The target is NAD(P)H-dependent oxidoreductase subunit E from Bacillota, possibly a single domain of it, with the sequence: MKIEICVGSSCTMMSAMNILDYFEDWAENMRERAEEAEVEIEEIEVIPIKCRRNCKGAYDASPVVYINGEIIENANNDKILEEIFKVYDFKGLM

Its site combines helix, strand and loop residues, and faces the first and third helices of a 69-residue minibinder that starts as: SNEEAIIAFYKIRKKVLKEAKGMSIDEAVKKLIKEMEEAIDPKWDPERVKFYMNFMIKKLKRRVKKLKQ

In silico complex, binder last:
């Protein structure tokens, strides 16, 4: 699963950095749980990205996150987790 | 740009965290600072750069402390 976090909006940099840190920690915790449980999980990539023009000049759309290429506008941790819950196989770890 | 600084510093922090088991906290922090300073583009805003560097250092310290428990 690829979580891409746009860091391009000049007005929302703090929100994007906090989201980036939260999901980097979340991904590492999932890897640790998988190791302890001796289960294989799908790789989790958390990636800061430049603006992709989908939010170009759209201050009210930021922060923007993509999960497997699908856009989330006005992202926060709860919205992102909700989408992860729909698409990611937790293998019983959560 | 701010984007370039955040992306560059994040990549550096990930690299240092992978190596951190073989380092003290002080060694990991010094390495992170050195590599981030070497990556600074003079056209970036110095106040923003300072803020991003401090943000990266704080998270690194917390993560390395957990590894050393």
């Amino acid at each position: 699963m690829k979580i891409e976090i746009c860091v391009g909006s000049s007005c929302t940099m703090m929100s994007a950095m906090n989201i980036l840190d939260y999901f980097e920690d979340w991904a590492e915790n999932m890897r640790e749980r998988a190791e302890e449980a001796e289960v294989e999980i799908e790789e989790i990539e958390v990636i800061p990205i430049k603006c992709r023009r989908n939010c170009k000049g759209a201050y009210d759309a930021s922060p923007v996150v993509y999960i497997n290429g699908e856009i989330i506008e006005n992202a926060n941790n709860d919205k992102i987790l909700e989408e992860i819950f729909k698409v990611y196989d937790f293998k019983g770890l959560m | 740009s701010n984007e370039e600084a955040i992306i560059a510093f994040y990549k550096i922090r990930k690299k240092v965290l992978k190596e951190a088991k073989g380092m003290s906290i002080d060694e990991a922090v010094k390495k992170l600072i050195k590599e981030m300073e070497e990556a600074i583009d003079p056209k970036w805003d110095p106040e923003r750069v300072k803020f991003y560097m401090n943000f990266m250092i704080k998270k690194l310290k917390r993560r390395v402390k957990k590894l050393k428990q």

On the target, Val7, Met13, Met14, Met17, Leu20, Pro48 and Ile49 offer nonpolar surface, while Asp21, Glu24 and Asp25 carry negative charge and Lys50 positive charge. All structures and binding effects described here are computed, not measured. Each variant is made from, and compared with, the best design so far, called the parent sequence.

The first variant combines R48I and F55S in the binder's third helix, where Arg48 grazes target Ser10 and Met13, and Phe55 rests on target Met17 and Asp21. Once both changes are made, the binder is predicted to grip about as tightly as the parent sequence, which is retained. Neither new residue keeps a steady contact, suggesting that the old contacts contribute little or that the changes offset each other.

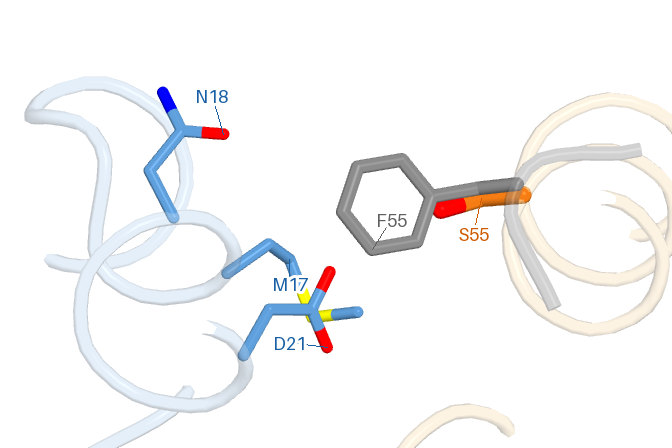
F55S near target Met17, Asn18 and Asp21, with the old side chain gray, the new one orange and target residues blue. Here and below, any dashes link polar atoms that lie close in one sampled model; the description keeps to bonds found in a majority of the models.

F55Y adds a hydroxyl to the same ring over target Met17 and Asp21. It is expected to leave affinity about intact and is not kept. Tyr55 preserves both contacts and hydrogen-bonds to Asp21, a gain perhaps cancelled by the cost of taking polar groups out of water.

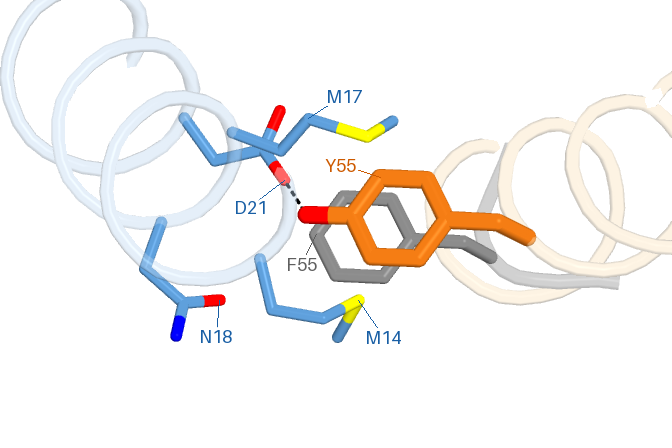
F55Y beside target Met14, Met17, Asn18 and Asp21.

In the first helix, binder Tyr10 lies against target Leu20, Glu24 and Pro48 and hydrogen-bonds to Glu24. For Y10F, the prediction is that binding improves, and the change enters the parent sequence. Phe10 keeps the packing without the hydrogen bond, while binder Phe55 gains contact with target Met14 and Asn18. This partly nonpolar patch may suit a plain ring better than a hydroxylated one.

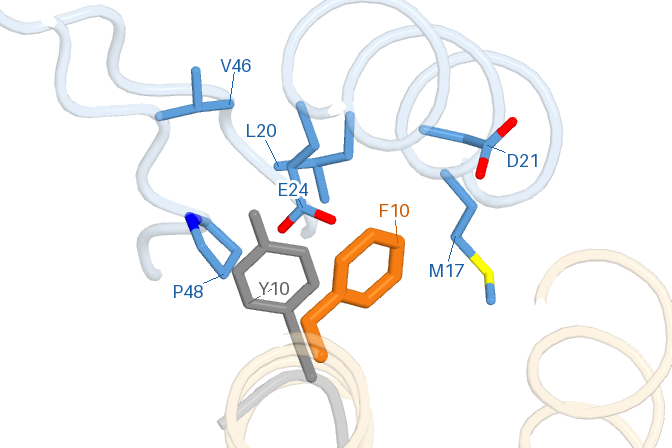
Y10F among target Leu20, Glu24, Val46 and Pro48.

F55W enlarges the binder ring that now touches target Met14, Met17 and Asn18. The result is modelled as about as tight a binder as the parent sequence, so Phe55 stays. Trp55 touches Met17 and Asn18 but not Met14, and binder Arg63 loses a hydrogen bond to the backbone of target Asp21. Extra bulk appears to offer no net benefit.

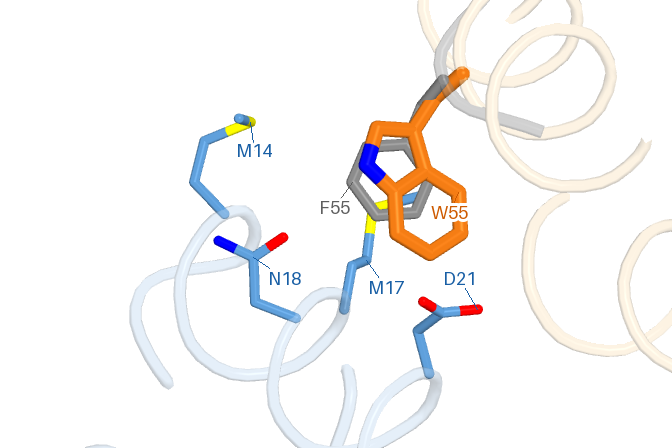
F55W beside target Met14, Met17, Asn18 and Asp21.

K66R and L67M alter the end of the third helix, where Lys66 forms a salt bridge with target Asp25 and Leu67 brushes target Glu32. This variant is computed to bind more strongly, and both changes are carried forward. Arg66 keeps the bridge, Met67 has no steady contact, and binder Phe55 loses target Met14. Arginine's broad guanidinium group may pair better with the carboxylate, although this variant cannot separate the two changes.

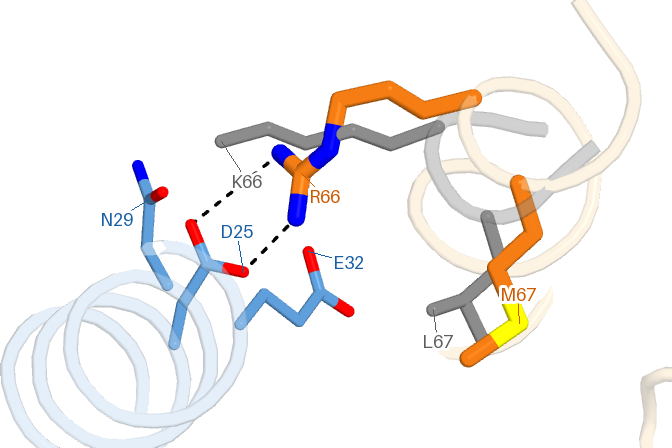
K66R and L67M with target Asp25, Asn29 and Glu32.

N2V and E4K lie early in the first helix, where Asn2 has no stable target contact and Glu4 forms a salt bridge with target Lys50. Together they are expected to weaken binding, and neither is kept. Val2 reaches target Met13, but Lys4 places a positive charge against Lys50. Repulsion plausibly outweighs the added packing, though neither change is tested alone.

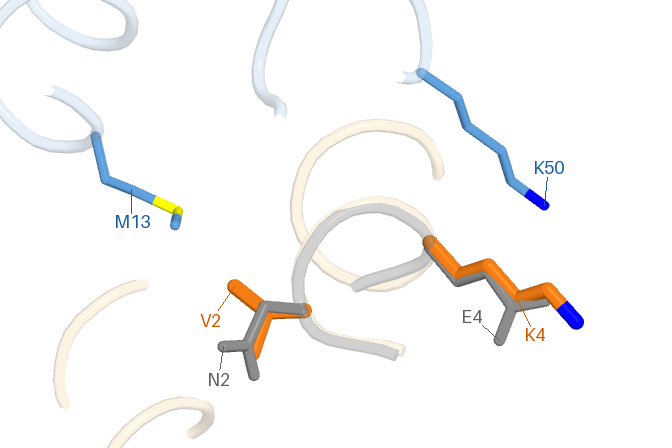
E4K and N2V with target Met13 and Lys50.

The next variant pairs F10W with L17I in the first helix; Phe10 touches target Leu20 and Glu24, whereas binder Leu17 makes no steady contact. With these changes, the predicted grip is far looser, and the parent sequence stands. Trp10 contacts target Leu20, Glu24 and Pro48, and Ile17 stays off the interface. However, binder Arg13 loses its bridge to target Glu24, and binder Phe55 and Arg63 lose contacts with target Asp21. The larger ring may displace the binder, but an effect of L17I cannot be excluded.

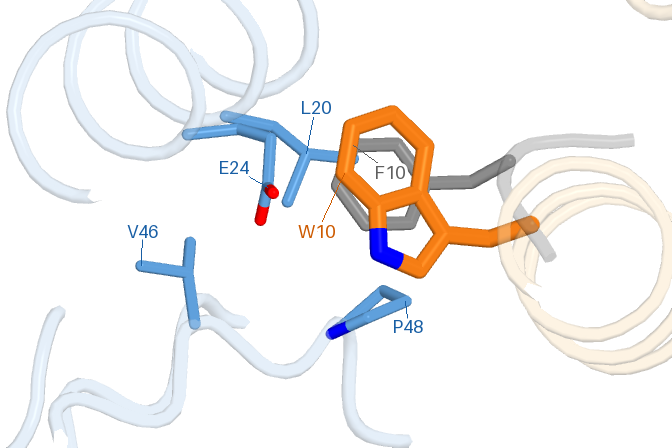
F10W among target Leu20, Glu24, Val46 and Pro48.

Y52I replaces a third-helix tyrosine that leans on target Met17. It is expected to raise affinity and is adopted. Ile52 touches both Met13 and Met17 of the target, while binder Arg48 gains Met13 and binder Phe51 gains both methionines. The compact, branched side chain probably lets its neighbours settle onto this nonpolar surface.

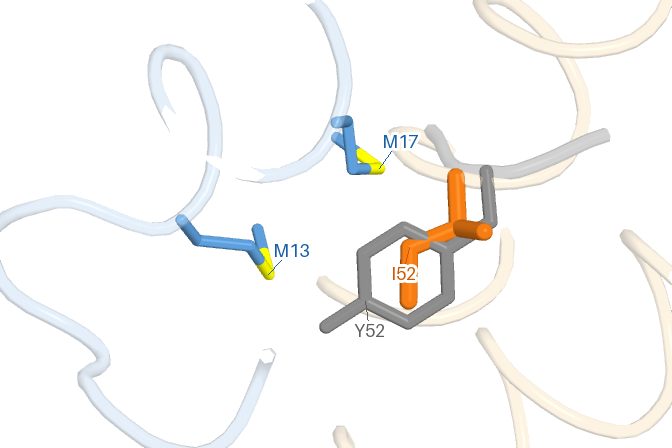
Y52I against target Met13 and Met17.

Binder Ile6, in the first helix, contacts target Val7, Met13 and Met17. For I6A, predicted binding deteriorates sharply, and the change is discarded. Ala6 reaches only Val7, and binder Arg48 and Phe51 also lose Met13, consistent with a gap in the hydrophobic packing.

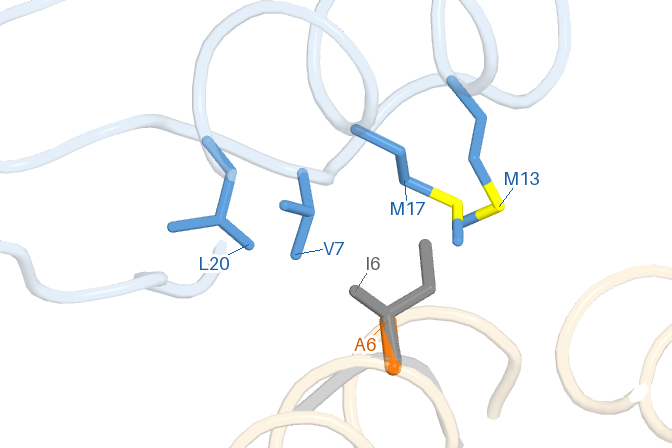
I6A near target Val7, Met13, Met17 and Leu20.

I6L presents an isomer of isoleucine to the same three target residues. The result is modelled as a far looser binder, so Ile6 remains. Leu6 touches all three, although binder Arg48 loses target Met13. The contacts hardly explain so large an effect; the position of the branch may matter for fit.

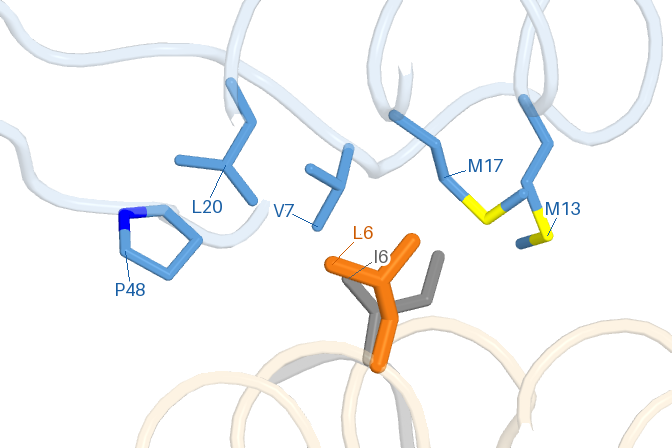
I6L near target Val7, Met13, Met17, Leu20 and Pro48.

R66K restores lysine where arginine bridges to target Asp25, leaving binder Met67 in place. This variant is computed to bind more weakly and is set aside. Lys66 makes only glancing contact with Asp25, which supports a contribution from arginine to the earlier paired gain.

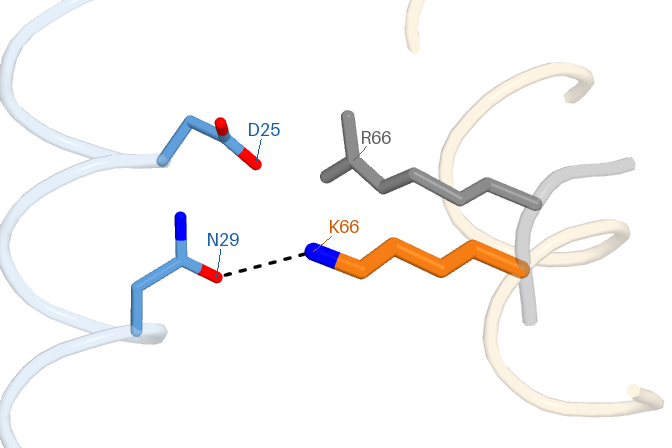
R66K beside target Asp25 and Asn29.

R48M and F51Y change the third helix where Arg48 meets target Met13 and Phe51 covers target Met13, Met14 and Met17. The pair is expected to weaken binding and is not adopted. Both new residues keep these partners, so the contacts leave the loss unexplained. A hydroxyl among methionines may be costly, but so may the removal of arginine.

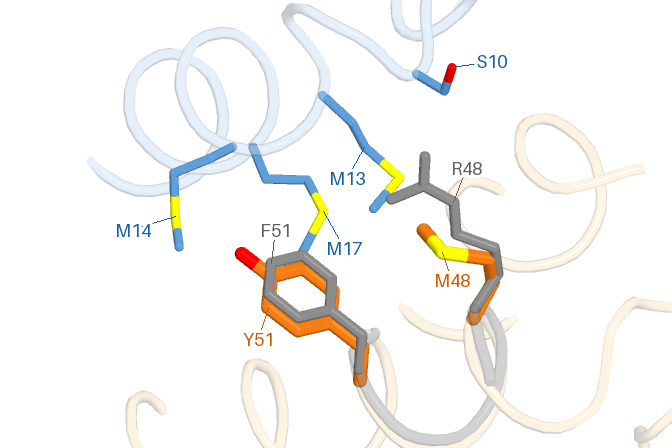
F51Y and R48M with target Ser10, Met13, Met14 and Met17.

K59L replaces a third-helix lysine that lies against target Asp21 and forms a salt bridge with it. Once it is made, the binder is predicted to grip far more loosely, and Lys59 is retained. Leu59 still touches Asp21 but cannot pair with its charge. Binder Arg62 takes up a bridge there, apparently without compensating, and binder Arg48, Ile52 and Phe55 each lose contact with a target methionine.

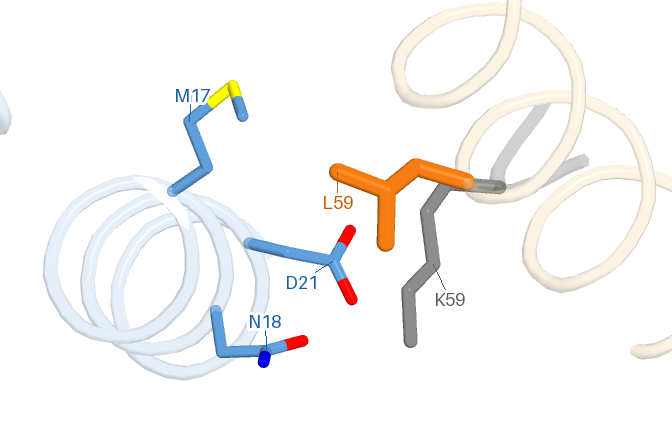
K59L near target Met17, Asn18 and Asp21.

F10Q puts a flexible amide in place of the ring on target Leu20, Glu24 and Pro48. It is expected to lower affinity greatly and is dropped. Gln10 keeps these neighbours and hydrogen-bonds to Glu24, while binder Phe55 loses target Asp21. The polar bond seems a poor substitute for aromatic surface.

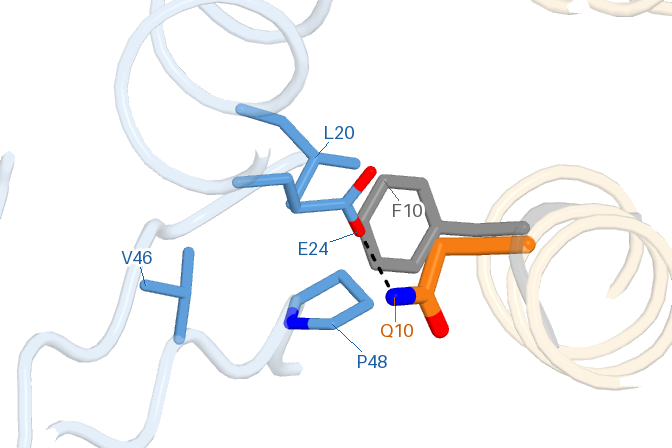
F10Q among target Leu20, Glu24, Val46 and Pro48.

F10N exchanges the same ring for a shorter amide. Predicted binding deteriorates steeply, leaving the parent sequence unchanged. Asn10 hydrogen-bonds to target Glu24 and touches Pro48 but misses Leu20. Binder Arg13 loses its bridge to target Asp21 as Arg62 gains one, and binder Phe55 leaves target Met14 and Asn18. Lost nonpolar coverage is again the likely cause.

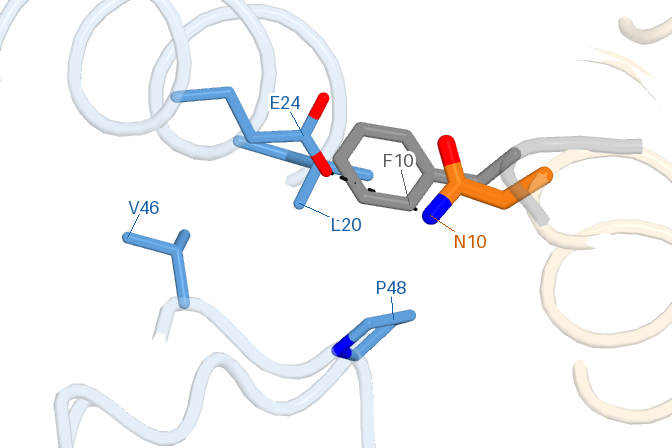
F10N among target Leu20, Glu24, Val46 and Pro48.

F51W enlarges the binder ring spanning target Met13, Met14 and Met17. The result is modelled as a looser binder and is not kept. Trp51 touches target Thr12 and Met17 instead, while binder Ile52 loses Met17 and Phe55 loses Met14. The indole probably fits the methionine cluster less well.

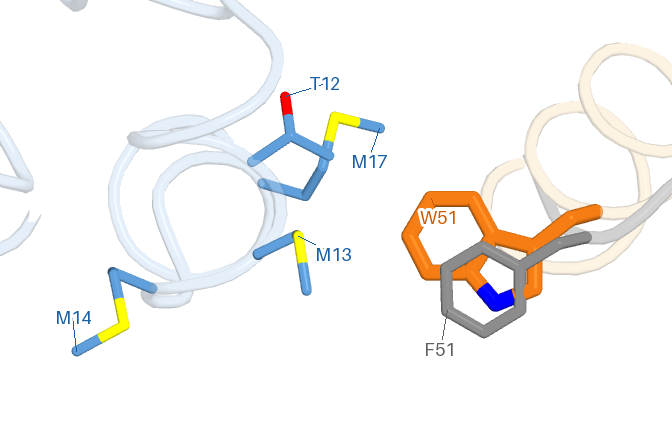
F51W with target Thr12, Met13, Met14 and Met17.

The best design carries Y10F, Y52I, K66R and L67M. It is predicted to bind far better than the start, through a confidently modelled interface, and its sequence is: SNEEAIIAFFKIRKKVLKEAKGMSIDEAVKKLIKEMEEAIDPKWDPERVKFIMNFMIKKLKRRVKRMKQ

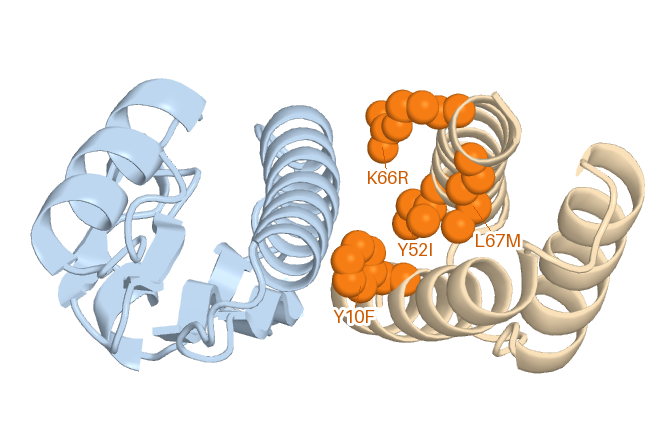
The final complex, with the target pale blue, the binder pale orange and side chains that differ from the start as orange spheres.

The predictions favor closely fitted nonpolar side chains on the target's hydrophobic surface: binder Ile6 against Val7, Met13 and Met17, binder Phe10 against Leu20 and Pro48, and binder Phe51 and Ile52 over the methionines. They also favor complementary charge, especially binder Lys59 at target Asp21 and Arg66 at target Asp25. Binder Arg13 and Arg63 add bridges to target Asp21 and Glu24, and binder Glu3 and Ile7 add packing, though none of these four is varied. Binder position 55 is comparatively tolerant.

The changes to avoid in the binder, by these predictions, are shrinking or rebranching Ile6, placing polar groups at position 10, enlarging Phe51 and making position 59 nonpolar. On the less certain evidence of paired changes, position 10 should also be no larger than phenylalanine, and position 4 should stay acidic opposite target Lys50.